Side-chain replacements in a nanobody designed against an ANTAR domain-containing protein

The target is an ANTAR domain-containing protein from Actinomycetota, and the sequence used may be one domain of it. The site spans helices and neighbouring loops that present small residues, aliphatic side chains and several aspartates. All structures and outcomes here come from computation rather than experiment.

Target sequence: MANPGRLQRQALTAVERSIEALGRGDPVSARMAIATALDRDQTGIYVGMADAVDLAAGMLEREEPVSDEAWSHLADAVGPGPLQALVEAVRH

Starting nanobody: QVQLVESGGGLVQPGGRLRLSCAASGFTSTPLNYQWYRQSPGTERELVAAISGYKGRTDYGDSVKGRFTISRDNAKTTVYLEMNSLKPEDTATYYCSAYQGGETYWGRGTQVTVSS

The predicted pose of the binder on its target:
């Protein structure tokens, strides 16, 4: 069994990759990355972030831009800190 | 004044069943996630189950997968843990928690003891 700290770091990296994929308009990569994050997550805190990613990816799959509301939902989901900063960076 | 209040713990024989409830109040909106954690003396808290507030997406710890089910009511203010096929190693204090805005909130815990 992998070290729990390593698994959680891998989960965080996968969340970052998912956010970056949304920012470049790549819903397939975003969904794959968040699935990886859930698989590595030892805390359970990422299940709600996955809902937010799924909403944004769905918009991209319908060839729509991610709405301001969807970006704000994701920013709230990740909470204050580096992940929120990343969300804000990629939405612009 | 966020509050999470667990109930339904108790003593049960191996192979038995219990249903835990967690009443959440004081949140201004539905928390992003609800979770159940457990902790035995001398160990760290471990995730048992999680459910997302919006879509009801679930996740489970490996040791309880297939035996435990997390759910919530329609108002998303009460969270449940149905525990089946209980084993002595499930003996622990079970904590309800909620994740919102980067913060985790905890209940006081409820004791589950699985013993002959």
């Amino acid at each position: 069994m992998a070290n729990p700290g390593r698994l959680q770091r891998q989960a965080l990296t996968a969340v970052e990759r998912s956010i970056e994929a949304l920012g470049r308009g790549d819903p397939v990569s975003a969904r794959m990355a968040i699935a990886t994050a859930l698989d590595r997550d030892q805390t359970g805190i990422y299940v709600g972030m996955a809902d937010a990613v799924d909403l944004a990816a769905g918009m991209l799959e319908r060839e729509e831009p991610v709405s301001d509301e969807a970006w704000s939902h994701l920013a709230d989901a990740v909470g204050p800190g580096p992940l929120q900063a990343l969300v804000e960076a990629v939405r612009h | 004044q966020v509050q999470l209040v667990e109930s339904g713990g108790g003593l049960v024989q191996p192979g038995g069943r219990l249903r835990l409830s967690c009443a959440a109040s004081g949140f201004t909106s539905t928390p992003l996630n609800y979770q159940w954690y457990r902790q035995s003396p001398g160990t760290e808290r471990e995730l048992v189950a999680a459910i997302s507030g919006y879509k009801g997406r679930t996740d489970y710890g490996d040791s309880v997968k297939g035996r435990f089910t997390i759910s919530r009511d329609n108002a998303k203010t009460t969270v449940y843990l149905e525990m089946n096929s209980l084993k002595p190693e499930d003996t622990a204090t079970y904590y309800c928690s909620a994740y919102q805005g980067g913060e985790t909130y905890w209940g006081r815990g409820t004791q589950v003891t699985v013993s002959s």

Numbering is sequential along each chain, not by an antibody scheme. Replaced residues belong to the binder and their contact partners to the target. Each step modifies the incumbent, the best design so far.

The first step puts histidine in place of Leu32 (CDR1), phenylalanine in place of Tyr54 (CDR2) and serine in place of Gly101 (CDR3). Leu32 rests on target Gly48 and Ala77, Tyr54 grazes Asp51, and Gly101 grazes Asp76, Gly79 and Pro80. The variant's predicted affinity is higher than the starting design's, and all three replacements are kept. His32 and Ser101 hydrogen-bond to Asp76, Phe54 packs against Asp51, and binder Tyr99 gains hydrogen bonds to the backbone of Ala77 and Val78. The added polar contacts plausibly help, though no single replacement can be credited.

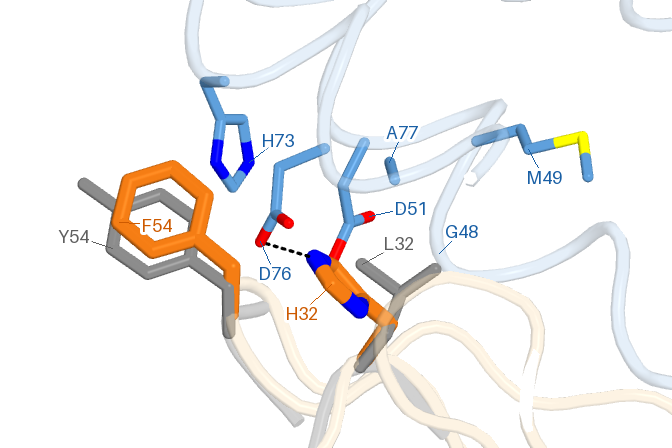
His32 and Phe54 (orange) in place of leucine and tyrosine (gray), near target Gly48, Asp51, Asp76 and Ala77 (blue). The close-ups each come from a single predicted structure, whose polar contacts are dashed; the discussion ignores those that don't recur across predictions.

Next come tyrosine in place of His32, arginine in place of Asn33 (CDR1) and tyrosine in place of Ser52 (CDR2). His32 bonds to Asp76, Asn33 to the backbone of Ile45 and Gly48, and Ser52 to Asp51. The combination is likely a major predicted setback. No reliable complex emerges, perhaps because three larger side chains crowd a close-fitting surface.

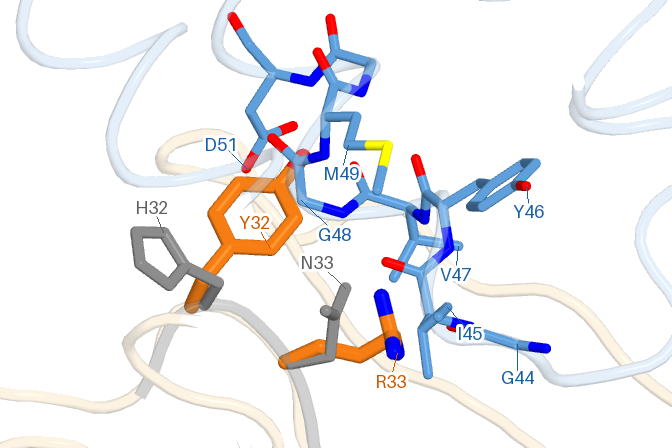
Tyr32 and Arg33 laid onto the incumbent's pose, near target Ile45, Val47 and Gly48.

Step 3 tests serine in place of Ile51 and phenylalanine in place of Arg57, both in CDR2, with tryptophan in place of Tyr99 (CDR3). Ile51 brushes Val47, Arg57 forms a salt bridge with Asp51, and Tyr99 lies against Ile45 while making its backbone bonds. Together they give a severely compromised predicted affinity. The binding mode is uncertain, but phenylalanine cannot form the salt bridge and tryptophan lacks tyrosine's hydroxyl.

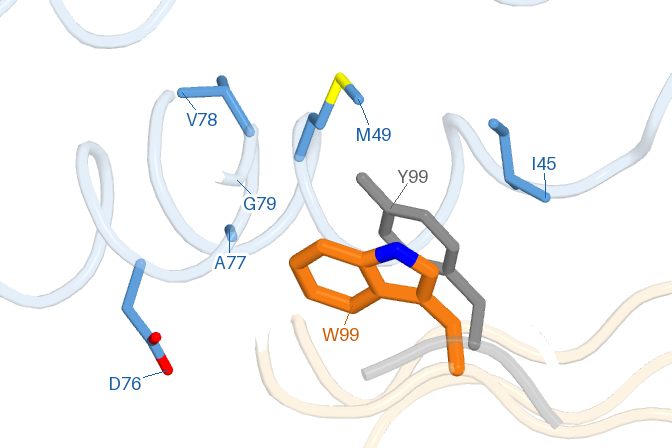
Trp99 laid onto the incumbent's pose, near target Ile45, Ala77 and Val78.

Step 4 introduces glutamate in place of Ile51, tyrosine in place of Phe54 and lysine in place of Tyr99, altering residues that meet Val47, Asp51 and Ile45, respectively. The modelled interaction loses much strength against the incumbent. No dependable pose is found. Losing the ring at 99 may contribute, as may adding an acid near an acidic site.

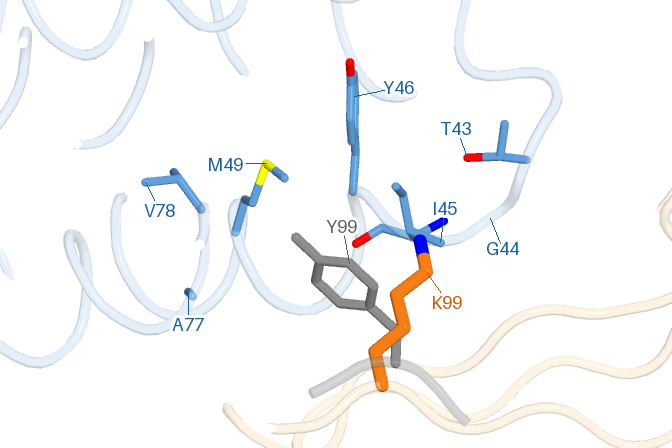
Lys99 laid onto the incumbent's pose, near target Ile45, Ala77 and Val78.

Step 5 puts leucine in place of Ile51, Gly56 and Arg57, all in CDR2. The first two lightly touch Val47 and Asp51, respectively, while Arg57 pairs with Asp51 and packs on Val47 and Ala50. These replacements are predicted to make the binder far less potent. The variant cannot be placed with confidence. The salt bridge is again removed, and the loop may also need glycine's flexibility.

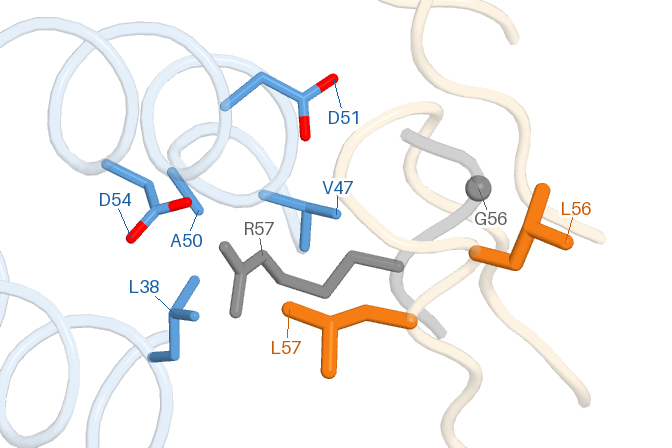
Leu56 and Leu57 near target Val47, Ala50, Asp51 and Asp54.

Step 6 combines valine in place of Phe54, leucine in place of Tyr99 and proline in place of Gly102 (CDR3). Phe54 contacts Asp51, Tyr99 bridges Ile45, Ala77 and Val78, and Gly102 skims Gly79 and Pro80. Predicted affinity is much lower than the incumbent's. Val54 makes a backbone bond to Asp51 and Pro102 packs on Pro80, but Leu99 only grazes Ala77. His32 loses its bond to Asp76, and binder Asp59 approaches the like-charged target Asp41. These penalties probably outweigh the gains.

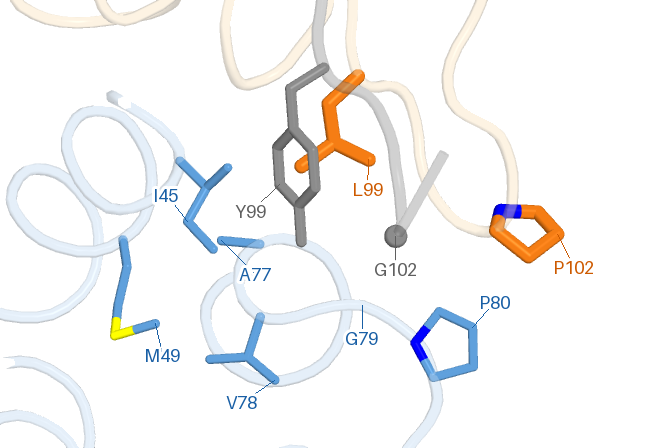
Leu99 and Pro102 near target Ile45, Ala77, Val78 and Pro80.

Step 7 tries histidine in place of Phe54, leucine in place of Lys55 (CDR2) and lysine in place of Tyr99. Phe54 and Lys55 both contact Asp51, Lys55 also pairs with Asp54, and Tyr99 sits against Ile45. The set is a large predicted setback. Without a trustworthy pose the cause stays open, although loss of Tyr99 is a recurring suspect.

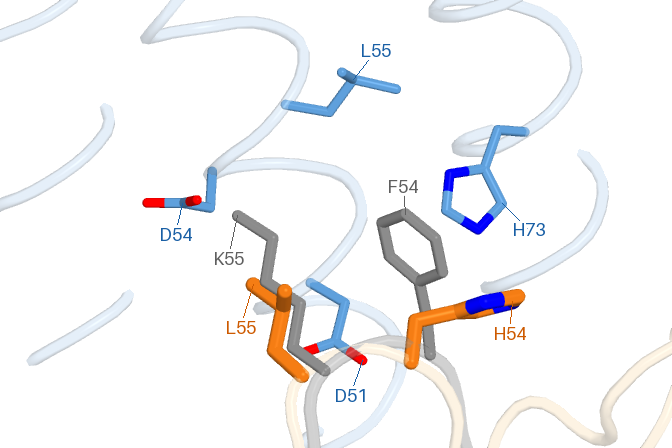
His54 and Leu55 near target Asp51, Asp54 and His73.

Step 8 uses phenylalanine in place of His32 and asparagine in place of Ser101, replacing two hydrogen-bond partners of Asp76. Introduced into the binder, they compromise the predicted affinity. Phe32 packs against His73, Asp76 and Ala77, Asn101 merely brushes Pro80, and Tyr99 loses its bond to Ala77. The weakened polar network in this region may be responsible.

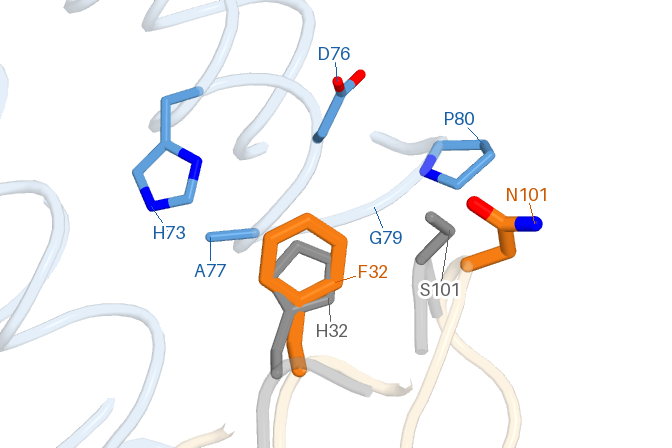
Phe32 and Asn101 near target His73, Asp76, Ala77 and Pro80.

Step 9 puts serine in place of Asn33 and leucine in place of Ile51. Asn33 bonds to the backbone of Ile45 and Gly48 and packs on Ile45 and Val47, which Ile51 only skims. The modelled interaction gains strength, and this variant becomes the incumbent. Both new residues touch the target lightly, and Lys55 loses its salt bridge. However, binder Gln35 now bonds to the backbone of Gly44, and Phe54 reaches Ala52. The smaller residue at 33 may let its neighbours settle closer, though its effect is not isolated.

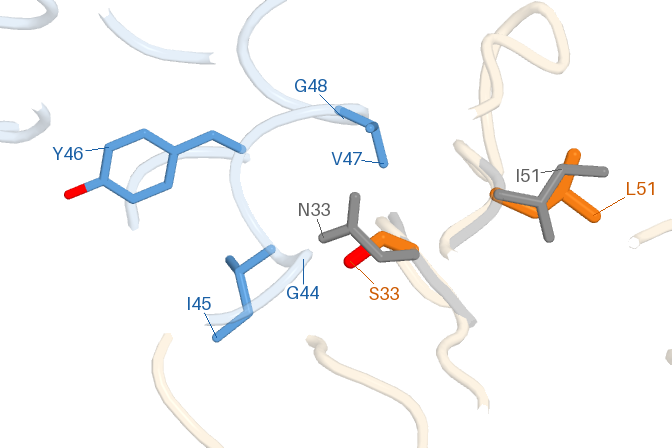
Ser33 and Leu51 near target Gly44, Ile45, Val47 and Gly48.

Step 10 brings tryptophan in place of Leu51, leucine in place of Lys55 and threonine in place of Ser101. Leu51 grazes Val47, Lys55 packs and bonds against Asp51, and Ser101 now only skims Asp76, Gly79 and Pro80. The replacements are expected to leave the binder far less potent. No convincing complex forms. Tryptophan's bulk could distort CDR2, but no contacts are available to support this.

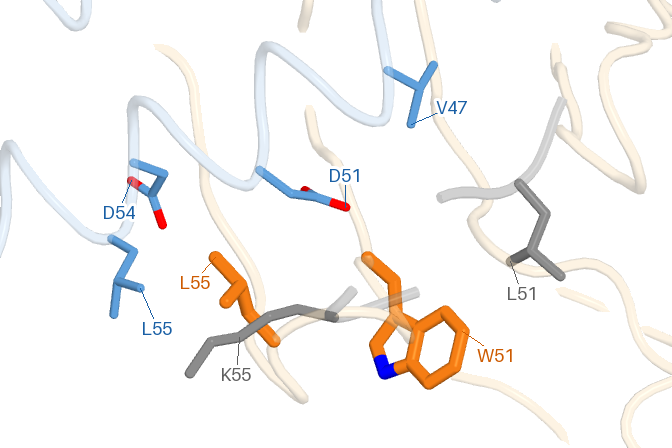
Trp51 and Leu55 near target Val47, Asp51 and Asp54.

Step 11 tests lysine in place of His32, methionine in place of Tyr99 and tyrosine in place of Ser101. The outgoing residues all face the stretch from Asp76 to Pro80, where His32 and Tyr99 make backbone bonds. Computed affinity is far below the incumbent's. Lys32 makes only glancing contacts despite the nearby acid, Met99 holds Ile45 without the hydrogen bonds, and Tyr101 finds no steady partner. Charge and hydrophobic contact apparently do not substitute for well-placed hydrogen bonds.

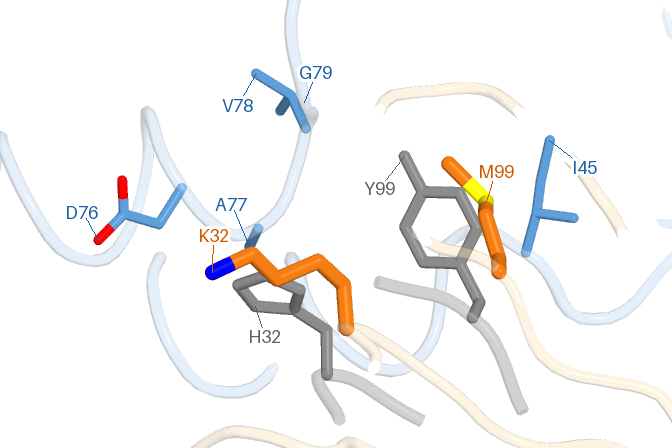
Lys32 and Met99 near target Ile45, Asp76, Ala77 and Val78.

Step 12 is valine in place of Ser52, which packs on Val47 and hydrogen-bonds to Asp51. This is likely a severe setback for predicted binding. No credible pose remains. Valine removes the hydroxyl and adds a branch, so the position seems to need a small polar residue, consistent with the earlier tyrosine variant.

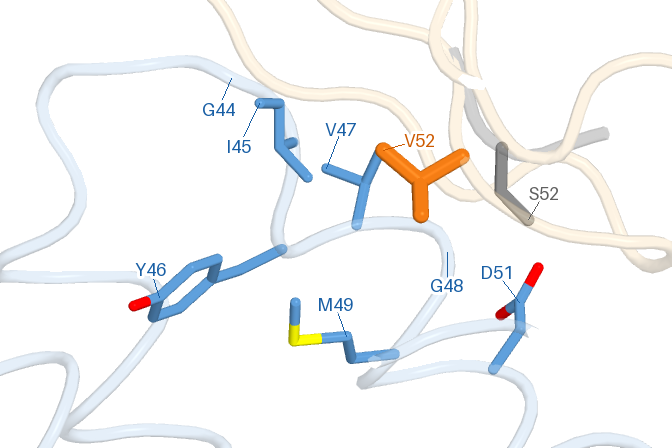
Val52 laid onto the incumbent's pose, near target Val47, Gly48 and Asp51.

Step 13 pairs alanine in place of Ser101 with arginine in place of Thr104 (CDR3). Ser101 lies loosely by Asp76, Gly79 and Pro80, and Thr104 by Ile45. The pair gives a reduced predicted affinity. Arg104 bonds to the backbone of Thr43, but Ala101 only grazes Pro80 and Tyr99 loses its bond to Ala77. That bond also disappears in the Asn101 variant, suggesting that serine helps position the loop.

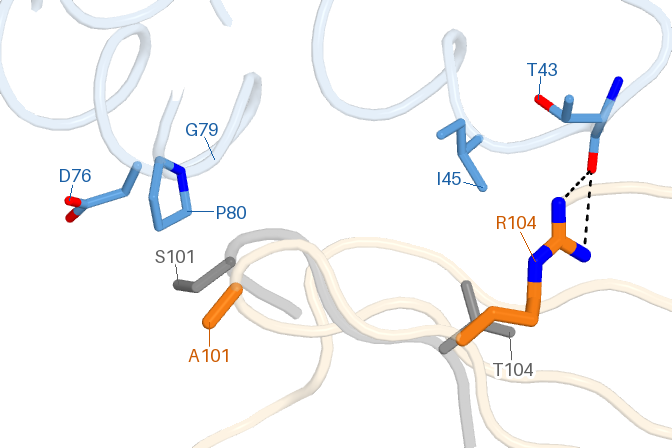
Ala101 and Arg104 near target Thr43, Ile45, Asp76 and Pro80.

Step 14 introduces tryptophan in place of Phe54 and proline in place of Tyr99. Phe54 now nestles among Gly48, Asp51, Ala52, His73 and Ala77, while Tyr99 retains Ile45 and its backbone bonds. The modelled interaction loses considerable strength, with no well-defined pose. Tryptophan may overfill its niche, and proline cannot reproduce tyrosine's reach.

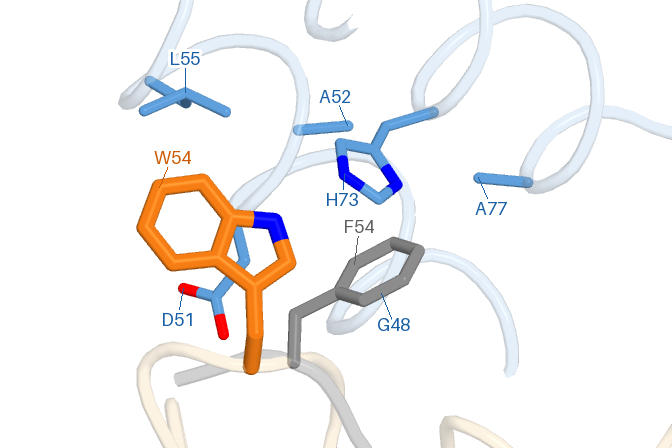
Trp54 laid onto the incumbent's pose, near target Gly48, Asp51, Ala52 and His73.

Step 15 is leucine in place of Lys55, which packs against Asp51 and bonds to it through its own backbone. The replacement is predicted to render the binder more potent, and it is carried forward. Leu55 keeps these contacts and adds packing on Asp54. Phe54 gains a backbone bond to Asp51 as Gly56 loses one, and no longer packs on Ala52. With lysine's salt bridge already gone, snug packing may be worth more than charge. The losses in steps 7 and 10 therefore probably stem from the accompanying replacements.

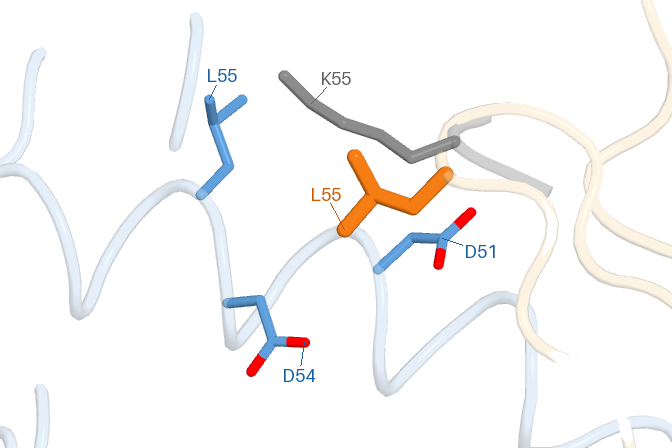
Binder Leu55 near target Asp51, Asp54 and Leu55.

Step 16 puts phenylalanine in place of His32, which bonds to Asp76 and packs on Ala77, and isoleucine in place of Leu51, which brushes Val47. Predicted affinity is about the same, so the incumbent stays. Phe32 packs on His73, Asp76 and Ala77, Ile51 remains peripheral, and Ser101 bonds to the backbone of Asp76. These contacts may offset the lost histidine bond, pointing to Asn101 as the likelier liability in step 8.

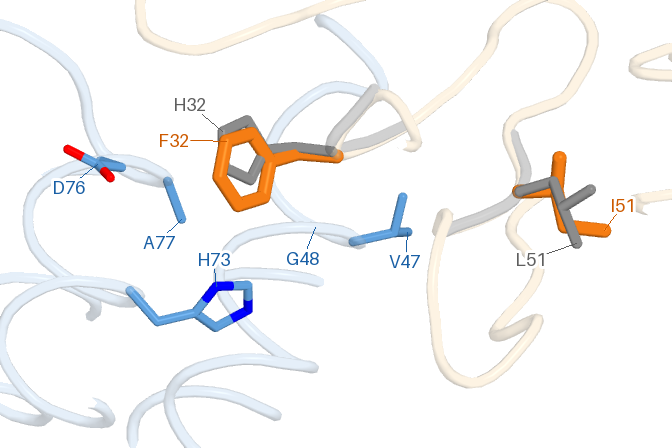
Phe32 and Ile51 near target Val47, His73, Asp76 and Ala77.

The best design is that of step 15, predicted to bind far better than the start, with a confidently modelled interface. It carries His32, Ser33, Leu51, Phe54, Leu55 and Ser101.

Final nanobody: QVQLVESGGGLVQPGGRLRLSCAASGFTSTPHSYQWYRQSPGTERELVAALSGFLGRTDYGDSVKGRFTISRDNAKTTVYLEMNSLKPEDTATYYCSAYQSGETYWGRGTQVTVSS

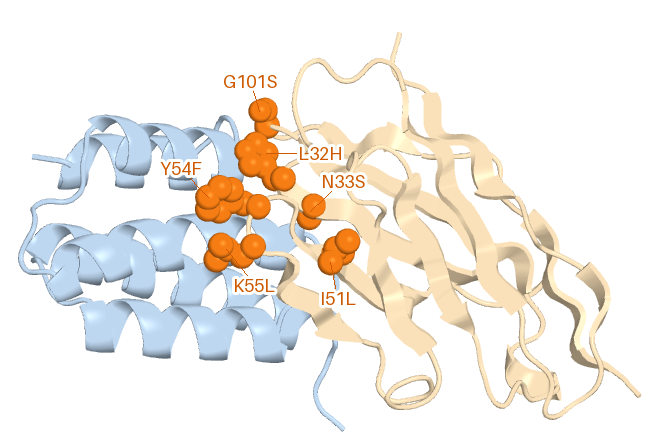
The final complex, with the target pale blue, the binder pale orange and side chains that differ from the start as orange spheres.

The predictions favor a binder that surrounds target Asp51 with a small hydroxyl residue at 52, backbone bonds from Phe54 and Leu55, and Arg57, which forms salt bridges with both Asp51 and Asp54. They favor tyrosine at binder position 99, packed on target Ile45 and bonded to the backbone of Ala77 and Val78. Near target Asp76 they favor serine at 101 and histidine at 32, where phenylalanine also appears tolerable. Around target Thr43, Gly44 and Val47, binder Gln35 and Tyr37 bond to the backbone while binder Leu47 and Ala50 supply packing, with a small residue at 33 and leucine or isoleucine at 51.

The clearest thing to avoid is a larger, nonpolar residue at binder position 52. Every variant lacking Tyr99 or Arg57 is also predicted to bind far worse, though each carries other replacements. Added bulk at 33, 51 or 54 is similarly suspect, and extra positive charge brings no evident predicted benefit despite the acidic site.